The target was a DUF86 domain-containing protein from Acidobacteriota, possibly a single domain of it, and the binder was an antibody Fv directed at a helical surface.

Target sequence: MAREELYLQDIIEAANTIEHFLKDVSKEEFLASELLRSAVLHKLTIIGEAAARISNDLKSCYPNVE

Starting Fv: VH: EVQLVESGGGLVKPGGSLRLSCAASGYTSGTGFMHWVRQAPGKGLEWIGYIYPSSGATHYNEKFKTRFTISVDKAKNSAYLQMNSLRAEDTAVYYCTRESLDYSALAYWGQGTLVTVSS VL: DIQMTQSPSSLSASVGDRVTITCRASEDIYRKLAWYQQKPGKVPKLLIYDASNLETGVPSRFSGTGSGTDYTLTISSLQPEDVATYFCQQSYSDSWTFGQGTKLEIK

Computed backbone of the complex, before any changes:
């Protein structure tokens, strides 16, 4: 499996998990739950890290492209 | 402050098996590739393979693919190298290593564990 | 597999000298090249990633350059603590490969 596909799989899985965590959850319930906010933040961190790896791989292959 | 500690090295007879462990601490994200690299006494570095702990996906140097297996236990933040059908030429220091989050290079190295294959 | 060939295999230089070590890949590796330093009796340490980027904590006398198949590690003013074997390594292909190493000694 290409390494970019592994990063994308992490993004998809984290996004699906966030969607599951927030199913039938109101804005008020979300804001009131430190546990739920921490769990969602953790998954957003995974998404951000995987996305950064894809971006950095592209930059290193094409150092003259801005 | 990722720290990697290998263990499980030792003396083994030809044809034997050994499992090396790599315990990681200080960083618990499952998003970085983990690699095994070895160095025979007085020789250079030889890449064995990697694992992506999140999915368990692996890729191996073809030289080792039939005898060596890399695995992870995410709950223990540990990686393993199972070595089978060991030969004298497998005598080396075995390092576990980890890539940086930001680039594809081996930023973190354990201290290594020595495997000696001898009669 | 992509073969990585280092030159020279060993060299001896004086403190203060400019030292250059080269690494040639058997095919284009698109700057996916790292340099490692291994001091006697120690584990390898990353110096340079993506051909030219200095790892955090690496002295500025170390630099990397190159593209395509040809890459260079330079030490602008050799220090006594730079006695080591230096390895290049490509991460472009799925199968990573190291150069054979360059042993650097101080006269």
């Amino acid at each position: 499996m290409a390494r970019e596909e592994l990063y994308l799989q992490d993004i998809i899985e984290a996004a699906n998990t966030i969607e599951h965590f927030l199913k039938d959850v109101s804005k008020e319930e979300f804001l009131a739950s430190e546990l739920l906010r921490s769990a969602v933040l953790h998954k957003l961190t995974i998404i951000g890290e995987a996305a950064a790896r894809i971006s950095n791989d592209l930059k290193s292959c094409y150092p003259n492209v801005e | 402050e990722v720290q990697l500690v290998e263990s499980g090295g030792g003396l083994v007879k030809p044809g034997g098996s050994l499992r090396l462990s790599c315990a990681a601490s200080g960083y618990t994200s499952g998003t970085g590739f983990m690699h095994w690299v070895r160095q025979a006494p007085g020789k250079g570095l030889e890449w064995i393979g990697y694992i992506y702990p999140s999915s368990g996906a692996t890729h191996y140097n073809e030289k080792f693919k039939t005898r060596f297996t890399i695995s992870v236990d995410k709950a223990k933040n540990s990686a393993y190298l199972q070595m089978n059908s060991l030969r004298a030429e497998d005598t080396a220091v075995y390092y576990c290593t980890r890539e940086s989050l930001d680039y594809s290079a081996l930023a973190y190295w354990g201290q290594g564990t020595l495997v000696t294959v001898s009669s | 597999d992509i073969q990585m060939t280092q030159s020279p295999s060993s060299l001896s230089a004086s403190v203060g000298d400019r030292v250059t070590i080269t690494c040639r890949a058997s095919e284009d590796i698109y700057r996916k090249l790292a340099w490692y330093q291994q001091k006697p009796g120690k584990v390898p340490k990353l110096l340079i990633y993506d051909a030219s980027n200095l790892e955090t904590g690496v002295p500025s006398r170390f630099s990397g350059t190159g593209s395509g198949t040809d890459y260079t590690l330079t030490i602008s003013s050799l220090q006594p603590e730079d006695v080591a074997t230096y390895f290049c390594q490509q991460s472009y292909s799925d199968s990573w490969t190291f150069g054979q190493g360059t042993k650097l000694e101080i006269k």

The site combined the charged Arg3, Asp10, Glu13, Glu49, Arg53 and Asp57 with neutral residues including Leu6, Tyr7, Gln9, Ala50, Asn56 and Ser60. Target residues carry no prefix, whereas H: and L: mark the binder's heavy and light chains, each numbered sequentially. All structures and all effects on binding were computed, not measured. Each design was made from, and compared with, the best so far, termed the reference.

The first design replaced H:tyrosine 52 with serine and H:aspartate 102 with methionine, and its predicted affinity fell below that of the starting Fv. H:Tyr52 had rested against Leu6, Tyr7 and Asp10 and hydrogen-bonded to Asp10, while H:Asp102 had formed a backbone hydrogen bond with Asn56. The new complex could not be modelled reliably, but serine was probably too small to cover the ring's footprint.

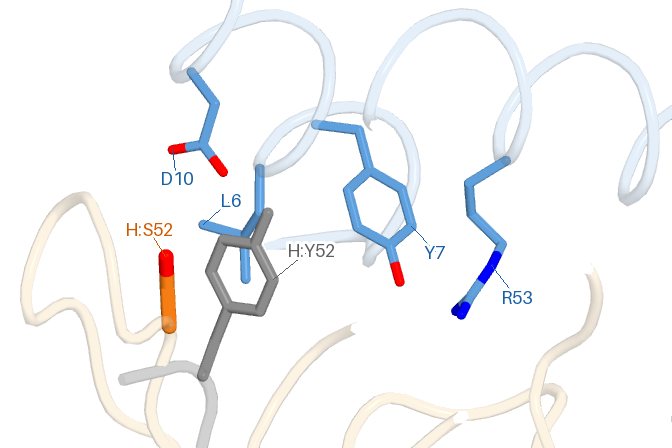
H:tyrosine 52 to serine near Leu6, Tyr7, Asp10 and Arg53, with the old side chain gray, the new one orange and target residues blue. Only one of the repeated predictions is pictured each time, with dashes for its possible hydrogen bonds; the description keeps to bonds found in a majority of the models.

Per the model, H:glycine 30 to asparagine left affinity about the same. Neither residue touched the target consistently, which may explain the tolerance. The reference was unchanged.

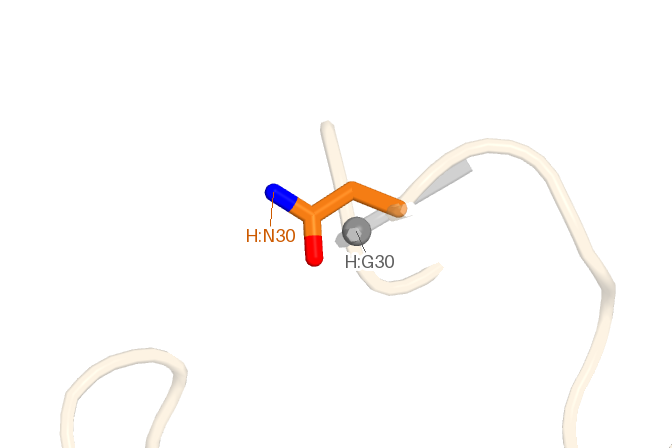
H:glycine 30 to asparagine, with no target residue close enough to be drawn.

Together, H:serine 54 to lysine, H:alanine 57 to phenylalanine and L:tryptophan 96 to methionine produced looser predicted binding. The original residues had, respectively, hydrogen-bonded to Asp10, packed against Leu6 and grazed Arg3. No dependable binding geometry emerged, leaving the cause unresolved.

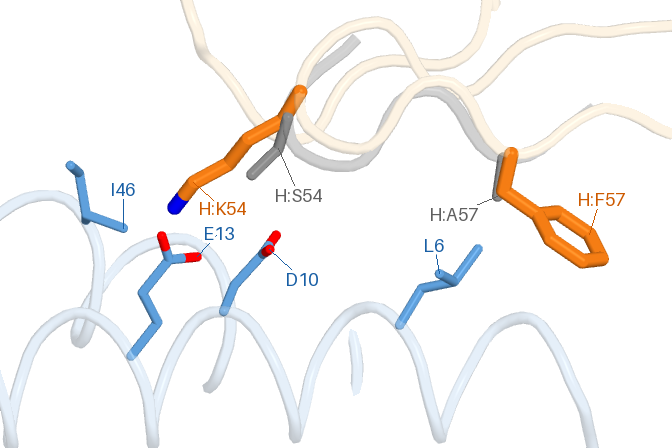
H:serine 54 to lysine and H:alanine 57 to phenylalanine, with Leu6, Asp10, Glu13 and Ile46.

When edited by H:alanine 57 to proline and H:serine 104 to threonine, the binder was expected to bind more strongly. H:Pro57 kept the contact with Leu6, and H:Thr104 still brushed Arg3 but no longer Asp57. The contacts did not explain the gain, although both residues can restrict loop motion. This design became the reference.

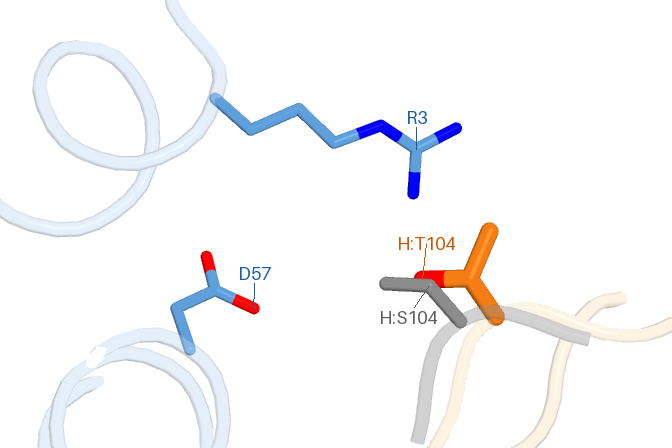
H:serine 104 to threonine, with Arg3 and Asp57.

The binder with H:glycine 32 to valine outbound the reference in the prediction. This CDR-H1 position only skimmed Arg53 before and after. H:Leu101 gained a backbone hydrogen bond to Arg53 and left Glu49, and L:Lys32 lost its hydrogen bond to Ser60. An indirect effect on loop shape seemed plausible, and H:Val32 was carried forward.

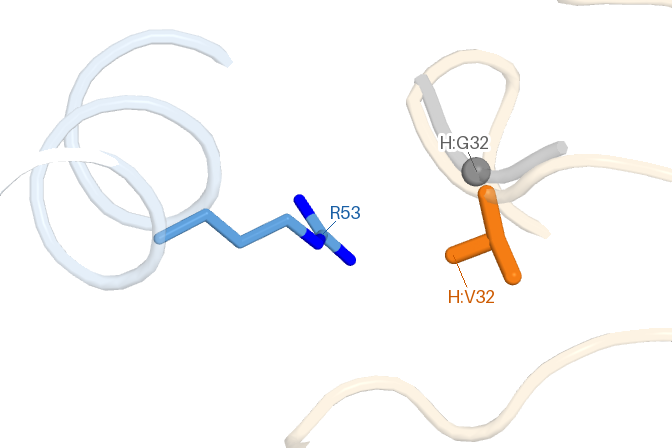
H:glycine 32 to valine beside Arg53.

For H:tyrosine 52 to leucine, H:serine 55 to phenylalanine and H:threonine 104 to tyrosine, predicted affinity was greatly diminished. The complex was too uncertain to assign contacts. Positions 55 and 104 had been marginal to the interface, whereas leucine at 52 could supply neither the flat ring nor the hydrogen bond to Asp10, making it a plausible contributor.

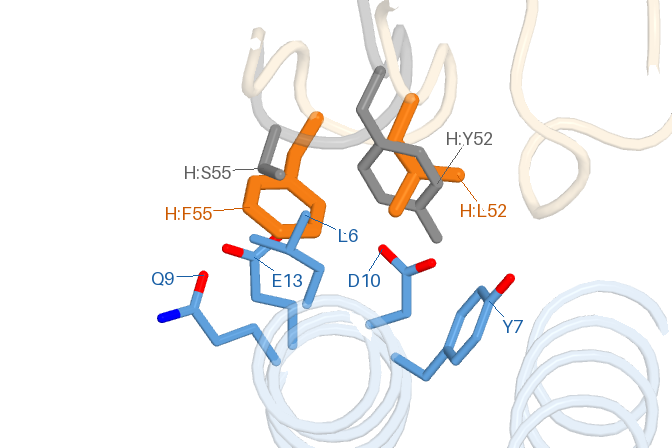
H:tyrosine 52 to leucine and H:serine 55 to phenylalanine, with Leu6, Tyr7, Gln9, Asp10 and Glu13.

According to the model, H:tyrosine 52 to glutamate with H:serine 54 to aspartate lowered affinity sharply. Both original hydroxyl groups had hydrogen-bonded to Asp10. No trustworthy structure resulted, but carboxylates here would be expected to repel Asp10, and the aromatic ring was again missing.

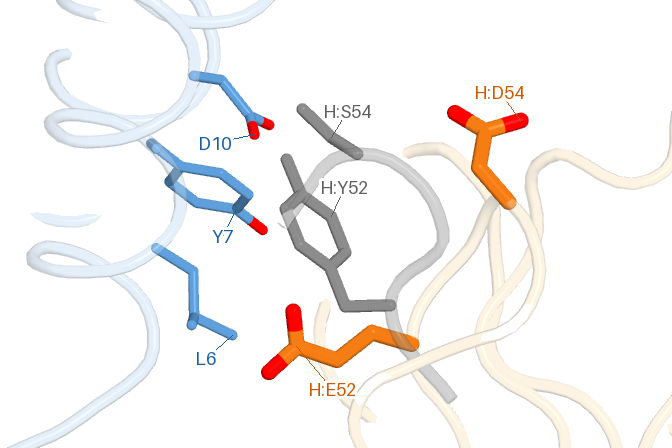
H:tyrosine 52 to glutamate and H:serine 54 to aspartate, with Leu6, Tyr7 and Asp10.

Compared with the reference, H:tyrosine 27 to tryptophan, H:serine 29 to tyrosine and H:phenylalanine 33 to tryptophan gave roughly equivalent predicted binding. Positions 27 and 29 lost their hydrogen bonds to Glu49. H:Trp33 still lay against Arg3 and Leu6 but now hydrogen-bonded to Tyr7 instead of packing against it, and L:Lys32 regained Ser60. Gains and losses may have cancelled, and the replacements were not kept.

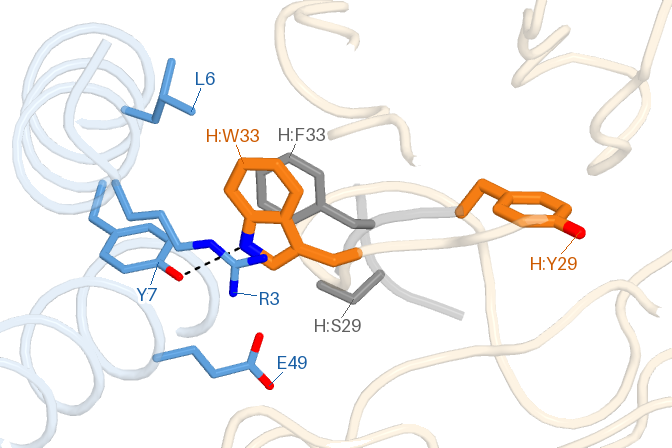
H:phenylalanine 33 to tryptophan and H:serine 29 to tyrosine, with Arg3, Leu6, Tyr7 and Glu49.

Edited by H:serine 55 to arginine, the binder was expected to bind about as strongly as the reference. Serine had scarcely reached Leu6 and Gln9. Arginine lay along Leu6, Gln9 and Asp10, hydrogen-bonded to Gln9 and formed salt bridges with Asp10 and Glu13. The cost of desolvating and ordering its long side chain may have offset these contacts, and the reference stood.

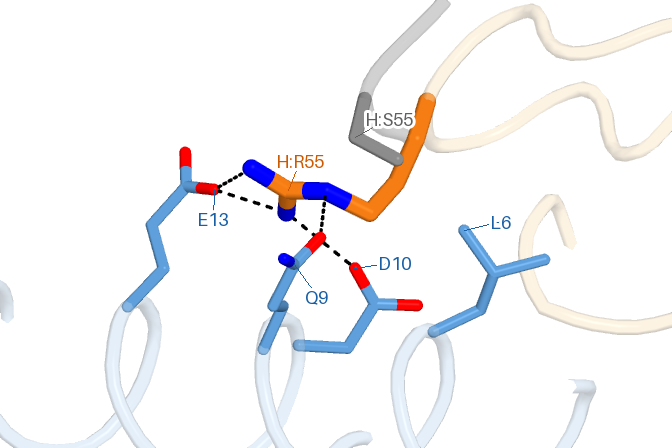
H:serine 55 to arginine, with Leu6, Gln9, Asp10 and Glu13.

The binder with H:valine 32 to aspartate, H:histidine 35 to aspartate and H:proline 57 to valine was predicted to underperform the reference. The aspartates turned faint contacts into salt bridges, H:Asp32 with Arg53 and H:Asp35 with Arg3, while H:Val57 still met Leu6. The added contacts did not account for the decline, which might have reflected partly buried charges or altered loop shape.

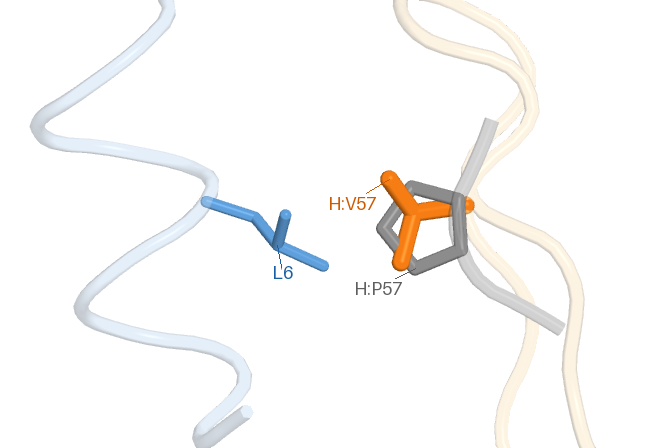
H:proline 57 to valine beside Leu6.

With H:tyrosine 27 to arginine and H:threonine 104 to tryptophan, predicted affinity was diminished. H:Arg27 exchanged the tyrosine's packing and hydrogen bond at Glu49 for a salt bridge. H:Trp104 pressed against Arg3 and Asp57 and hydrogen-bonded to Asp57, where threonine had only brushed Arg3. The richer contacts offered no explanation for the loss.

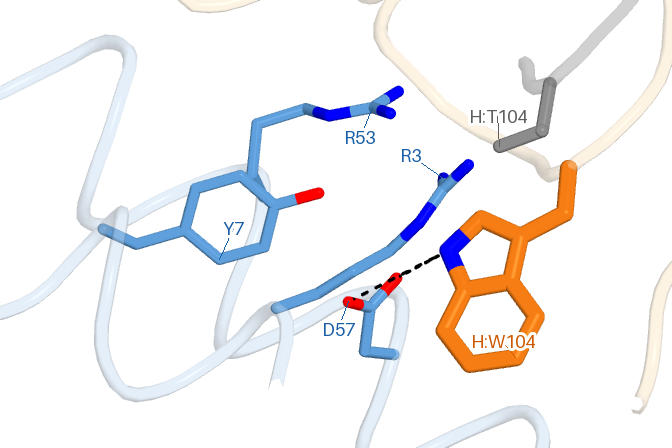
H:threonine 104 to tryptophan, with Arg3, Tyr7, Arg53 and Asp57.

Per the model, H:serine 29 to lysine with H:tyrosine 50 to lysine probably lowered affinity. H:Lys29 formed a salt bridge with Glu49 in place of a hydrogen bond. However, H:Lys50 put a positive charge near Arg3, which tyrosine had only grazed, and H:Phe33 lost its packing against Tyr7. Repulsion may have outweighed the new ion pair.

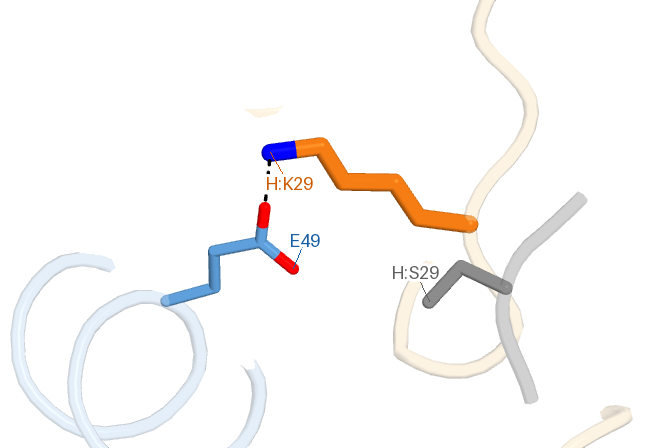
H:serine 29 to lysine beside Glu49.

Compared with the reference, H:leucine 101 to isoleucine produced similar predicted binding. The backbone hydrogen bond to Arg53 persisted and isoleucine added packing against Glu49. This CDR-H3 position appeared to accept either isomer, and leucine was retained.

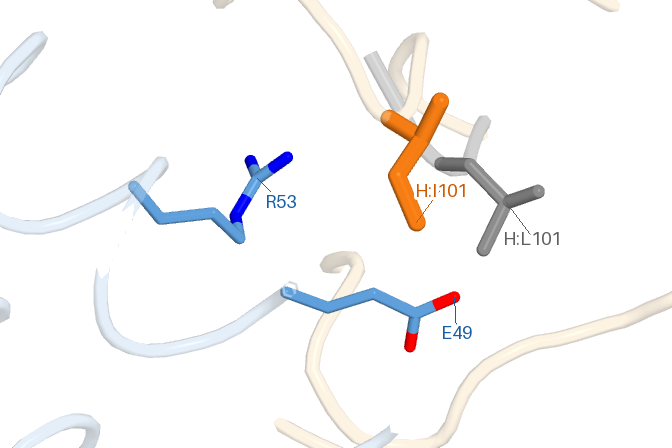
H:leucine 101 to isoleucine, with Glu49 and Arg53.

When edited by H:serine 54 to arginine, H:glutamate 99 to aspartate and H:threonine 104 to tryptophan, the binder was expected to bind less strongly. H:Arg54 traded a hydrogen bond to Asp10 for a salt bridge and reached Ile46. The shorter H:Asp99 paired with Arg53 instead of Arg3, and H:Trp104 lay against Arg3, Tyr7 and Arg53. Losing the Arg3 salt bridge or accommodating the added bulk could have been responsible.

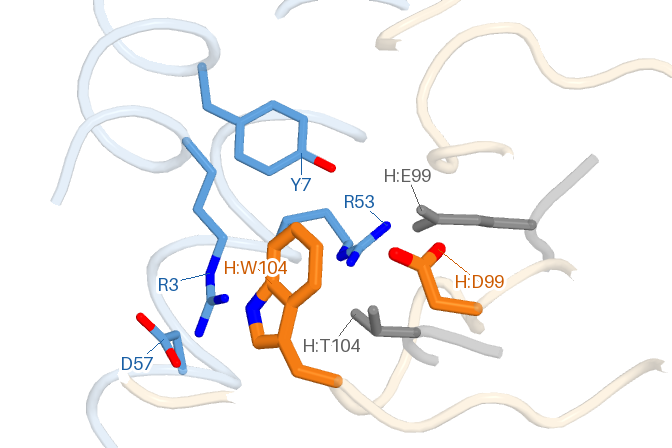
H:threonine 104 to tryptophan and H:glutamate 99 to aspartate, with Arg3, Tyr7, Arg53 and Asp57.

The binder with H:tyrosine 27 to arginine alone approximately matched the reference in the prediction and was not adopted. A salt bridge to Glu49 again replaced the tyrosine's contacts, apparently an even exchange. This implicated H:Trp104 in the earlier loss when the two were paired.

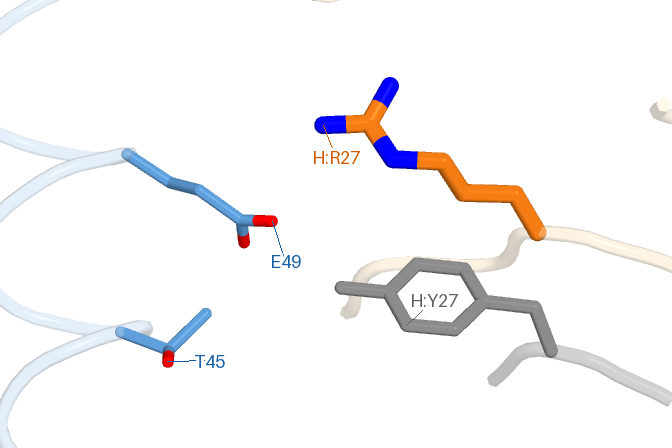
H:tyrosine 27 to arginine, with Thr45 and Glu49.

For H:glycine 30 to asparagine, H:threonine 31 to valine and H:serine 55 to arginine, predicted affinity was greatly improved. H:Val31 gave up threonine's hydrogen bonds to Glu49 and Arg53 and packed against Glu49 and Ala50. H:Arg55 again bridged Asp10 and Glu13, while H:Asn30 stayed clear of the target. Elsewhere, H:Thr104 gained a hydrogen bond to Asp57, and H:Leu101 exchanged its backbone bond with Arg53 for packing against Glu49. H:Arg55 had been neutral alone, as had H:Asn30 in the starting Fv, suggesting a role for a nonpolar group beside Ala50. H:Val31 was never tested separately, however, and the replacements may have cooperated.

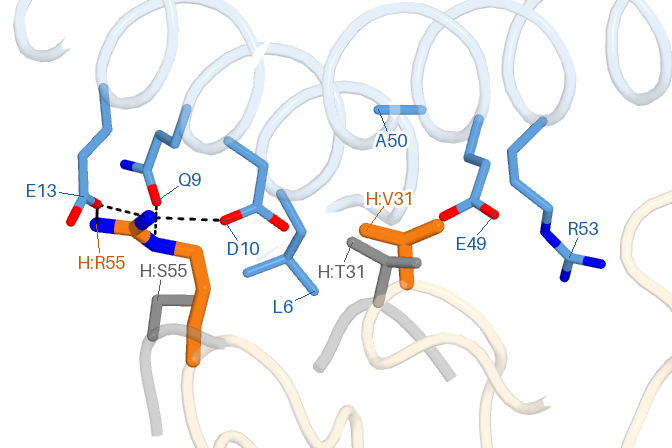
H:threonine 31 to valine and H:serine 55 to arginine, with Leu6, Gln9, Asp10, Glu13, Glu49, Ala50 and Arg53.

This last design was the best overall, carrying H:Asn30, H:Val31, H:Val32, H:Arg55, H:Pro57 and H:Thr104. Its predicted binding far exceeded that of the starting Fv, although its modelled interface was only moderately certain.

Final Fv: VH: EVQLVESGGGLVKPGGSLRLSCAASGYTSNVVFMHWVRQAPGKGLEWIGYIYPSRGPTHYNEKFKTRFTISVDKAKNSAYLQMNSLRAEDTAVYYCTRESLDYTALAYWGQGTLVTVSS VL: DIQMTQSPSSLSASVGDRVTITCRASEDIYRKLAWYQQKPGKVPKLLIYDASNLETGVPSRFSGTGSGTDYTLTISSLQPEDVATYFCQQSYSDSWTFGQGTKLEIK

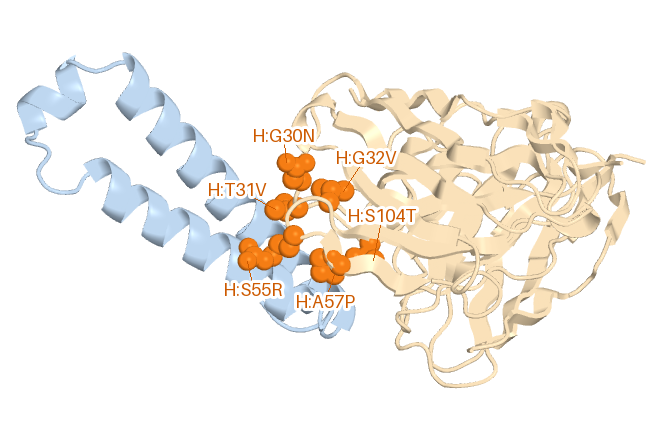
The final complex, with the target pale blue, the binder pale orange and side chains differing from the start as orange spheres.

Overall, the predictions favored aromatic residues at H:33 and H:52 against Arg3, Leu6 and Tyr7, with the hydroxyls of H:Tyr52 and H:Ser54 directed at Asp10. The best design also placed arginine at H:55 toward Asp10 and Glu13, and glutamate at H:99 between Arg3 and Arg53. Compact residues accompanied the predicted gains: valine at H:31 by Ala50, valine at H:32, proline at H:57 by Leu6 and threonine at H:104 near Asp57. Leucine or isoleucine suited H:101, while the contacts of H:27 and H:29 with Glu49 appeared negotiable.

The predictions disfavored designs that removed H:Tyr52, put charged residues at H:54, placed lysine at H:50 near Arg3, introduced aspartates at H:32 and H:35, or set a large aromatic at H:104, although each of these was tested alongside other replacements. Added salt bridges alone did not raise predicted affinity, and the target appeared to reward close fit more than additional charge.